# Substitutions in a minibinder against a ChrR-like cupin

The target was a bacterial ChrR-like cupin domain-containing protein.

Target sequence: MKTIFQYFKLTAAIFLACSIHVNAQSGSGQLRITQQEIINTKSTGALAPGSSNLSAVQVIVIYGDPSKAGLYTILLKVAANTKIPAHLHPDDRVGTVVSGTWYFGYGDKFDESKLKKLPVGSVYSENPDQNHFAMTKKEPVIVEITGYGPSGVTYVNPSDDPATKNNKR

Starting binder sequence: MSEKEIIKQALLAMLMEKLEEILKRKAENRKKRKAIERRMARGEATDADRAEYAELKAQDGEDTQDMLEAIYMKRLVQNS

Modelled complex:
Amino acid sequence: MKTIFQYFKLTAAIFLACSIHVNAQSGSGQLRITQQEIINTKSTGALAPGSSNLSAVQVIVIYGDPSKAGLYTILLKVAANTKIPAHLHPDDRVGTVVSGTWYFGYGDKFDESKLKKLPVGSVYSENPDQNHFAMTKKEPVIVEITGYGPSGVTYVNPSDDPATKNNKR
Amino acid sequence: MSEKEIIKQALLAMLMEKLEEILKRKAENRKKRKAIERRMARGEATDADRAEYAELKAQDGEDTQDMLEAIYMKRLVQNS
Repeated sequence: MKTIFQYFKLTAAIFLACSIHVNAQSGSGQLRITQQEIINTKSTGALAPGSSNLSAVQVIVIYGDPSKAGLYTILLKVAANTKIPAHLHPDDRVGTVVSGTWYFGYGDKFDESKLKKLPVGSVYSENPDQNHFAMTKKEPVIVEITGYGPSGVTYVNPSDDPATKNNKR
Repeated sequence: MSEKEIIKQALLAMLMEKLEEILKRKAENRKKRKAIERRMARGEATDADRAEYAELKAQDGEDTQDMLEAIYMKRLVQNS
């Protein structure tokens, strides 16, 4: 009897926490989104926290808020034929390849010879102490990123930062 | 909701909570390591600082492994 009530309480608590339709504060609500819906979604632009500031990379927040302290999960939609120069994020992040083939490497400068081919289902880490870079080829890529915010991006070479290029006067 | 589904949702909640704890611990560890690095750069690090730094680096490595395991287990549970 108590065990059944404990399970109901846990289930009800999870269900109640997910009752808000769109809530960046409490993490994932009951979100159900297909891959095609992800592909068709236009979300926060290149300047969103946890993005690479590249227009070829779009961010969809599916749990939490990467601009605030706390756990978050985002999807990155990366266009085909995209190169992301060496950069850091201020938080530890774990990535999972959801679709396409991700080419991911560690180092202070983009170097194709250091990329590892990561097909769907691959996992990888983004350590704030380790500069990293990435690439897509003919296929667009979707990766899921989980971290503990606030997140951001810092390019090893500031001239590689797309945001600073857009602010030229 | 079946008992199997209740257990699945409980496991997912526990794995998310574990992942949050790991990531938060890594953030705190990094803060401590950066403070020691600043002392090292000024030539002010003690032997105790160097020992703590080595231990913090090892703990961070273990937390990285735990982080990767937790996210992988979360995927397995989600797909079960």

All structures and binding effects described here were computed, and none was measured.

## Trial 1: L23K/K26L

With L23K/K26L, the modelled interface deteriorated sharply from that of the starting design. On the binder's first helix, L23 had rested against target D92, G147 and Y148, while K26 had formed a salt bridge with D92. The variant could not be placed reliably, so its contacts were unknown. Burying a charge at position 23 and removing one at position 26 could both have been costly, but the pair did not separate these effects. The starting design remained the current lead.

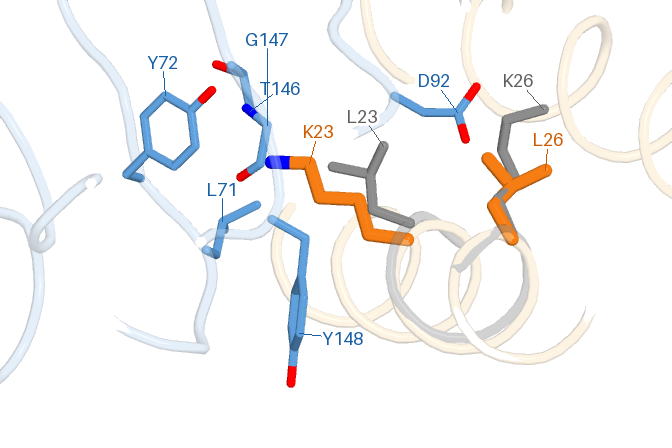
L23K/K26L laid onto the earlier pose near target D92 and Y148, with old side chains in gray, new ones in orange and target residues in blue. Each close-up shows one of several predicted models, with close polar atoms joined by dashes; the text goes by what most predictions agree on, which may be fewer bonds.

## Trial 2: L23M/R75F

L23M/R75F improved the modelled interface and became the current lead. Binder M23 kept the leucine's contacts and also reached target T146. On the second helix, R75 had touched target G121, whereas F75 lay against both G121 and T96. Flexible methionine and a flat aromatic ring may have fitted these uncharged strand residues better, although neither could be credited alone. The pose also shifted: binder Y72 met target V123, binder L19 left T146, and binder R33 lost its salt bridge to D129.

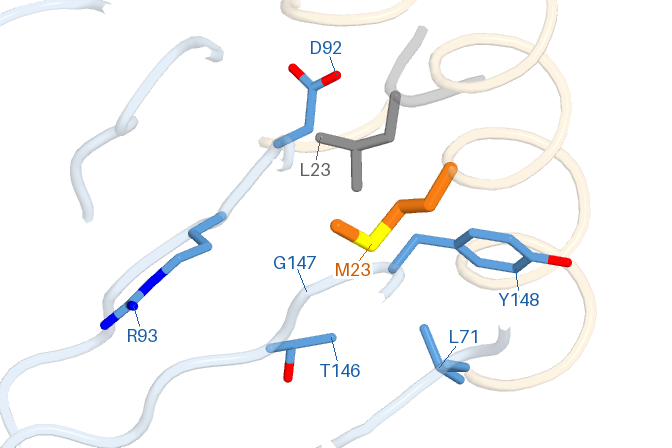
L23M beside target D92, T146, G147 and Y148.

## Trial 3: M16Q/L68M

Predicted binding was essentially unchanged by M16Q/L68M, and the pair was not kept. On the first helix, binder M16 had only grazed target L71; on the second, L68 had skimmed V94, V123, Y124 and S125. Both replacements settled more closely against the same partners in a shifted pose. Closer contact alone was thus no guarantee of a better design.

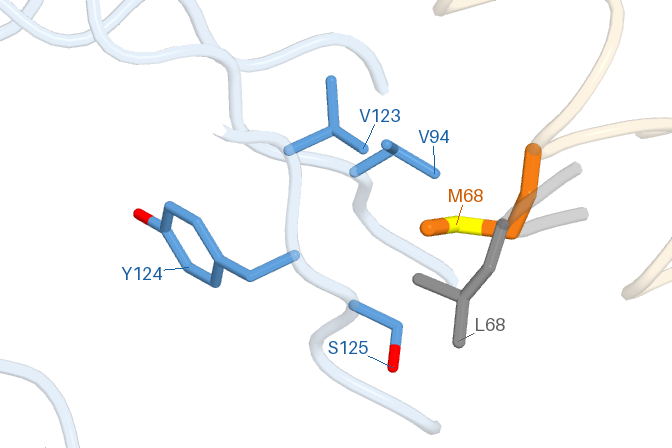
L68M facing target V94, V123, Y124 and S125.

## Trial 4: E20M/K26N

E20M/K26N left the modelled interface about level, so the current lead stood. Binder M20 added target Y148 to the glutamate's contact with L71, while N26 stayed against D92 without the salt bridge. As the pose moved, binder T64 gained a hydrogen bond to target N127 and binder L68 met V123 and S125, but M23 left D92 and binder R30 lost a salt bridge to D129. The gains may have offset the losses.

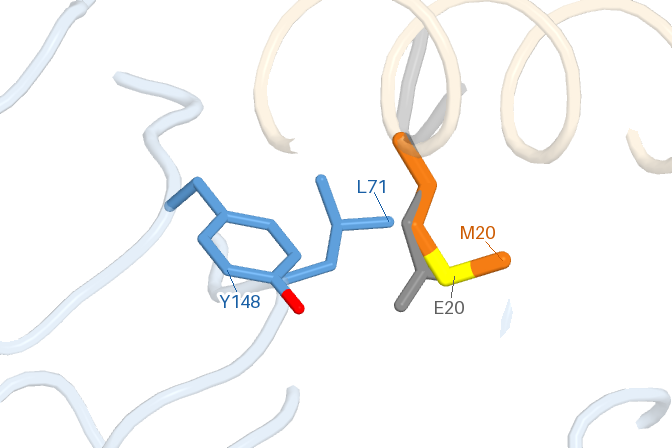
E20M near target L71 and Y148, with the old binder laid onto the new pose.

## Trial 5: L11V/L12Y

The L11V/L12Y variant was expected to bind about as well as the current lead and was set aside. Neither first-helix position made lasting contact with the target before or after, which probably explained the tolerance. New contacts elsewhere, from binder L68 to target V94 and binder I71 to target T146, brought no evident benefit.

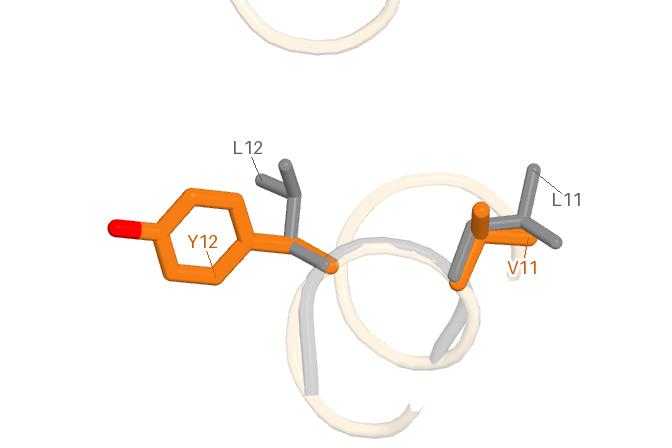
L11V/L12Y with the old binder laid onto the new pose and no target residue close enough to draw.

## Trial 6: M23Q

M23Q gave a weaker predicted binder, so methionine stayed. M23 had nestled against target D92, T146, G147 and Y148. Glutamine retained the last two and hydrogen-bonded to the T146 backbone, but no longer packed against D92. An amide must shed water to enter an interface, and one hydrogen bond may not have repaid that cost and the lost nonpolar packing.

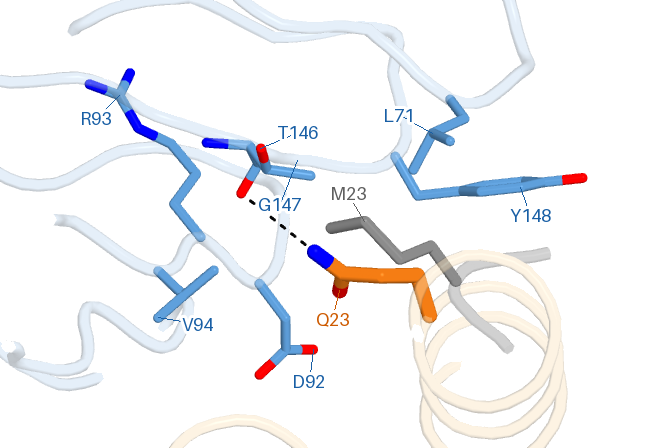
M23Q among target D92, T146, G147 and Y148.

## Trial 7: R30F/D60N

The modelled interface improved with R30F/D60N, and both substitutions were carried forward. Binder R30, on the first helix, had touched target P128, hydrogen-bonded to the P90 backbone and formed a salt bridge with D129. F30 gave up those polar bonds and lay against P128 and D129. On the second helix, D60 had held a negative charge near target D92, whereas neutral N60 only brushed D92 and N127.

Aromatic rings often stack well on proline, and the amide presumably relieved charge repulsion. Either or both could have produced the gain, which also came with a contact between binder L68 and target V123.

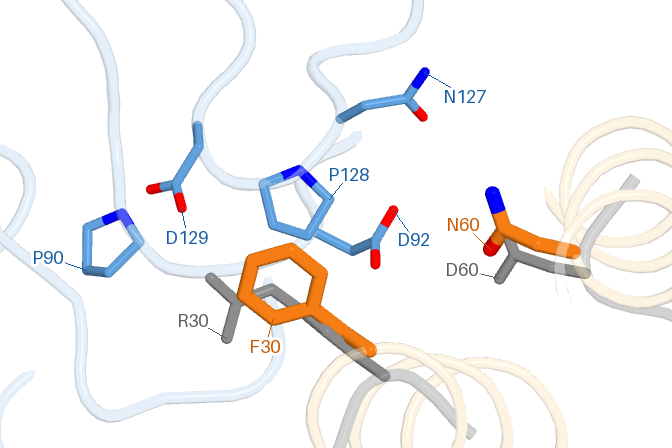
R30F/D60N near target P90, D92, N127, P128 and D129.

## Trial 8: K26Y

K26Y was expected to be a much weaker binder and was dropped. The lysine had both packed against target D92 and paired with its charge; the tyrosine variant yielded no dependable pose. Since N26 had been tolerated alongside M20, the ring's bulk may have mattered as well as the missing charge.

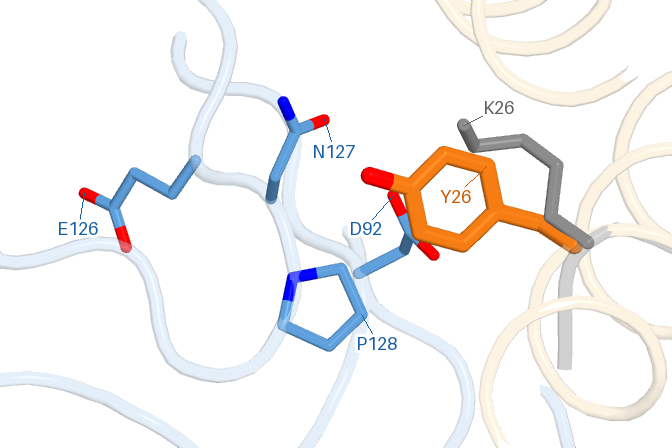
K26Y laid onto the earlier pose near target D92, E126, N127 and P128.

## Trial 9: I71A

I71A produced a large improvement in the modelled interface and became the current lead. On the second helix, I71 had contacted target V94 and V123, while alanine touched only V94. Other binder residues gained, however: M67 reached target R93 and S125, and F75 reached V120. The branched isoleucine may have crowded the target's strands, so that a methyl group let neighboring side chains fit better.

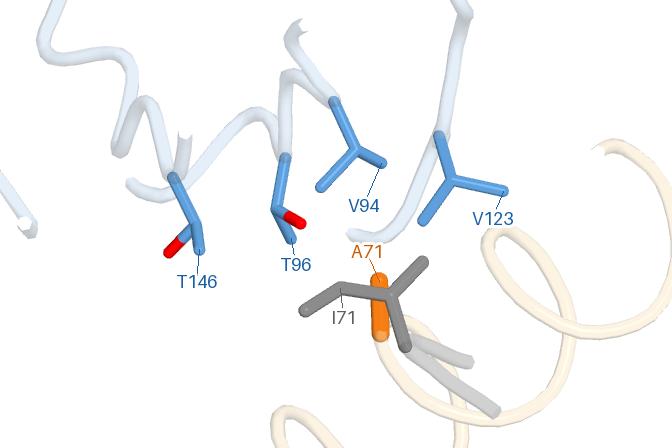
I71A opposite target V94, T96, V123 and T146.

## Trial 10: K26E/M67Q

Under K26E/M67Q the modelled interface deteriorated severely, and neither substitution was retained. Binder K26 had paired with target D92, and M67 had covered R93, V94 and S125. No trustworthy pose emerged for the variant. Glutamate would be expected to repel D92, and glutamine would put a polar group beside V94, but their shares of the loss were unresolved.

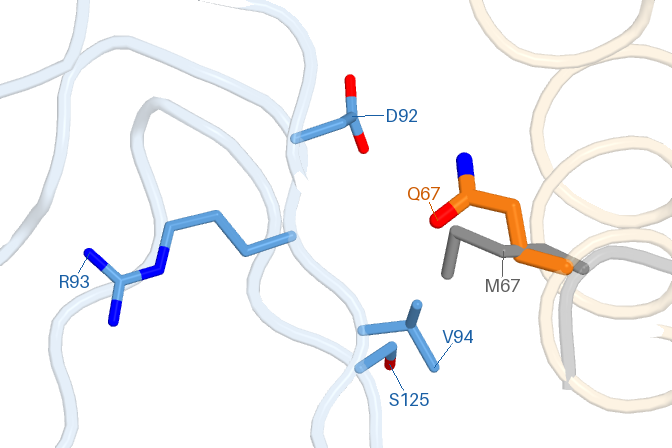
M67Q laid onto the earlier pose beside target D92, R93, V94 and S125.

## Trial 11: K26H

Predicted binding weakened with K26H, leaving the current lead in place. Histidine still touched target D92, but a hydrogen bond replaced the salt bridge. The pose shifted, adding hydrogen bonds from binder N60 and T64 to target N127 and a contact from binder E20 to Y148. Histidine is mostly uncharged at neutral pH, and these additions apparently failed to make up for the lost lysine.

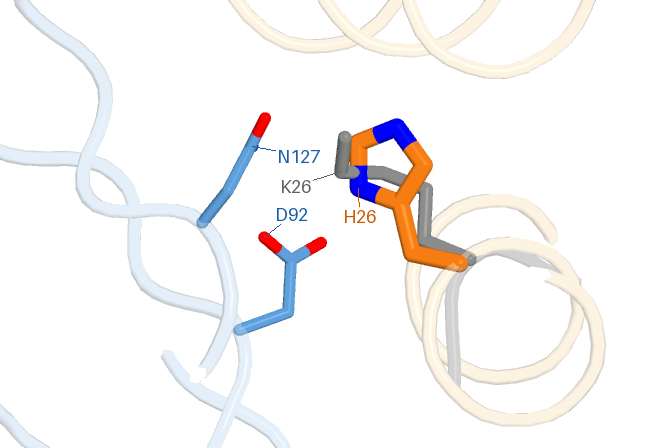
K26H near target D92 and N127, with the old binder laid onto the new pose.

## Trial 12: T64Y/L68F

T64Y/L68F made for a far weaker predicted binder and was discarded. Binder T64 had lightly touched target S125 and N127, and tyrosine pressed against both. F68 added V94 to the leucine's contacts with V123, Y124 and S125. Yet the pose moved, and binder M67 lost R93 and S125. Together, the two rings may have displaced the second helix from a better fit.

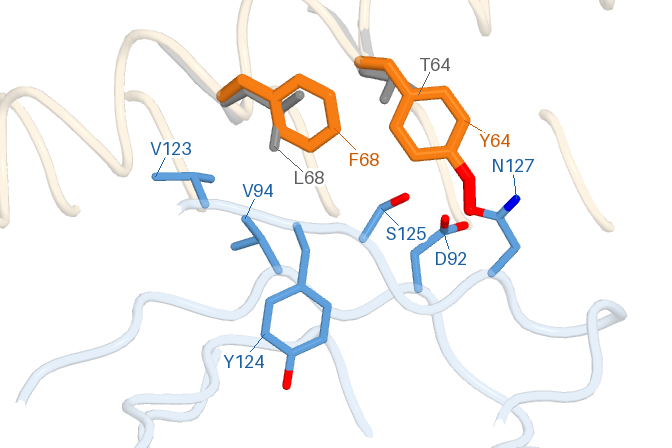
T64Y/L68F near target V94, V123, S125 and N127, with the old binder laid onto the new pose.

## Trial 13: F30V/F75I

The modelled interface deteriorated greatly with F30V/F75I, so both phenylalanines stayed. Binder V30 kept target P128 but lost D129, while I75 kept T96 and G121 but lost V120. In the shifted pose, binder L19 and A27 gained contacts and binder E37 moved away from the like charge of D129, without rescuing the design. The smaller, branched side chains probably covered less surface and suited a helix less well, though neither was tested alone.

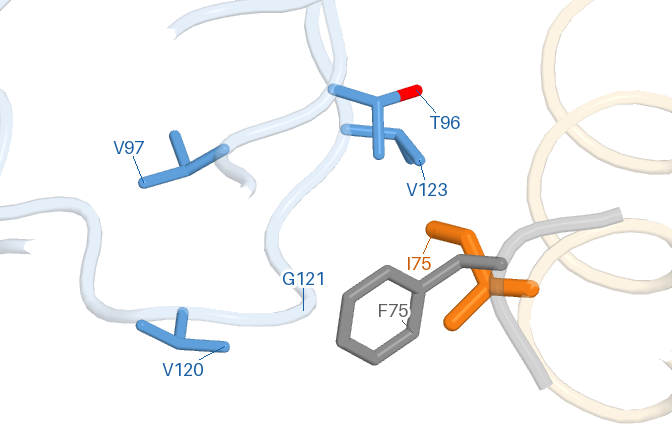
F75I beside target T96, V120 and G121.

## Trial 14: K24F

K24F made no appreciable difference to the modelled interface and was not adopted. Lysine and phenylalanine at this first-helix position both leaned on target Y148. The lysine's hydrocarbon stem may already have supplied the useful packing.

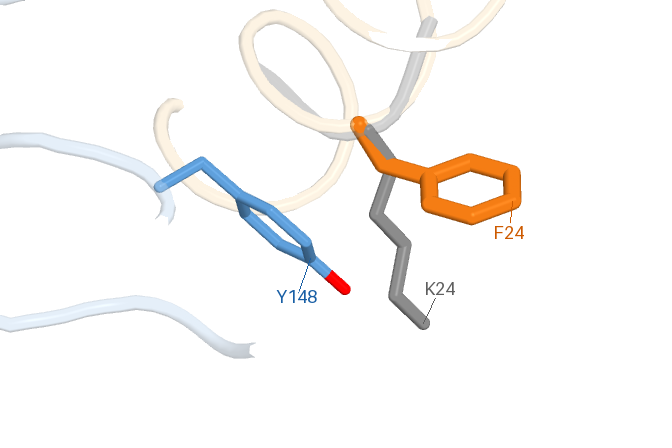
K24F against target Y148, with the old binder laid onto the new pose.

## Trial 15: A13M/T64K

With A13M/T64K, expected binding held steady and the current lead was retained. Binder position 13 had no persistent target contact with either side chain. K64 turned the threonine's slight contacts with target S125 and N127 into hydrogen bonds. The pose shifted, bringing binder M23 to target L71 and separating E37 from D129, but binder F30 lost D129 and M67 lost R93. These changes may have cancelled out.

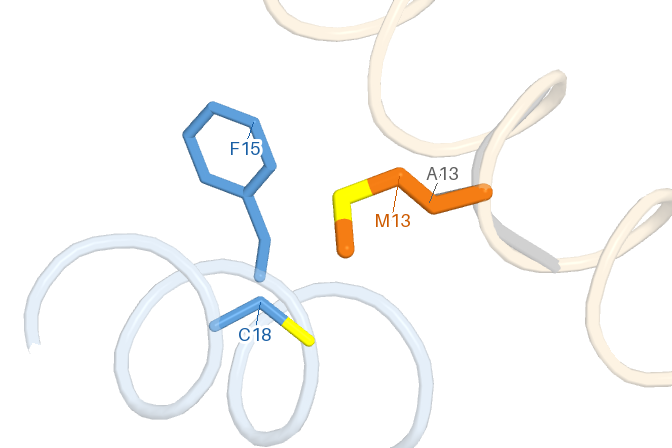
A13M with target F15 and C18, the old binder laid onto the new pose.

## Trial 16: F75Q

F75Q was expected to be a weaker binder and was not kept. The binder's ring had spanned target T96, V120 and G121, whereas glutamine, in a shifted pose, held only T96. This single substitution suggested that the patch favored a broad nonpolar side chain.

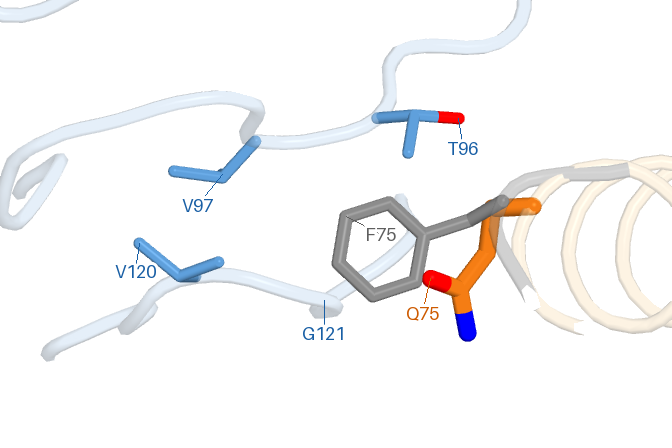
F75Q near target T96, V97, V120 and G121.

## The final design and what the target wants

The best design was the lead from trial 9, carrying L23M/R30F/D60N/I71A/R75F. Its interface was predicted with confidence, and it was expected to be a much stronger binder than the start.

Final sequence: MSEKEIIKQALLAMLMEKLEEIMKRKAENFKKRKAIERRMARGEATDADRAEYAELKAQNGEDTQDMLEAAYMKFLVQNS

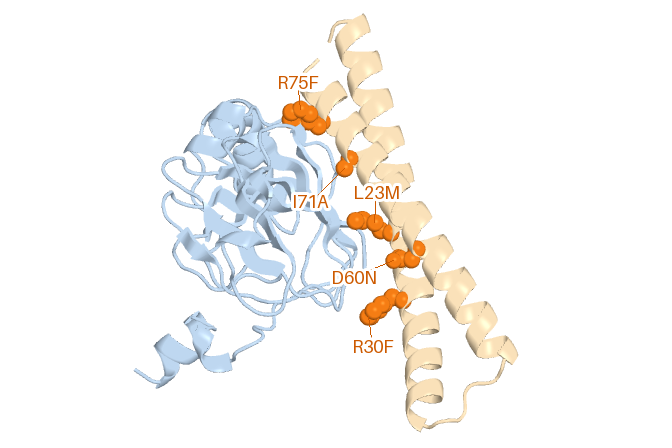
The final complex, with the target in pale blue, the binder in pale orange and side chains that differ from the start as orange spheres.

On the binder's first helix, the predictions favored methionine at 23 against target T146, G147 and Y148, and lysine at 26 to pair with D92. Phenylalanine at 30, over target P128, was favored together with neutral asparagine at 60 on the second helix. Further along that helix, the best models had M67 and L68 against the target's strands, a small alanine at 71 facing V94, and phenylalanine at 75 across T96, V120 and G121.

The predictions argued against glutamine at 23 or 75, tyrosine or histidine at 26, paired aromatic rings at 64 and 68, and shrinking both phenylalanines at once. Acidic side chains near target D92 also appeared unfavorable, though that evidence came only from paired substitutions. The changes tried at binder positions 11, 12, 13, 16, 20 and 24 brought no net predicted gain.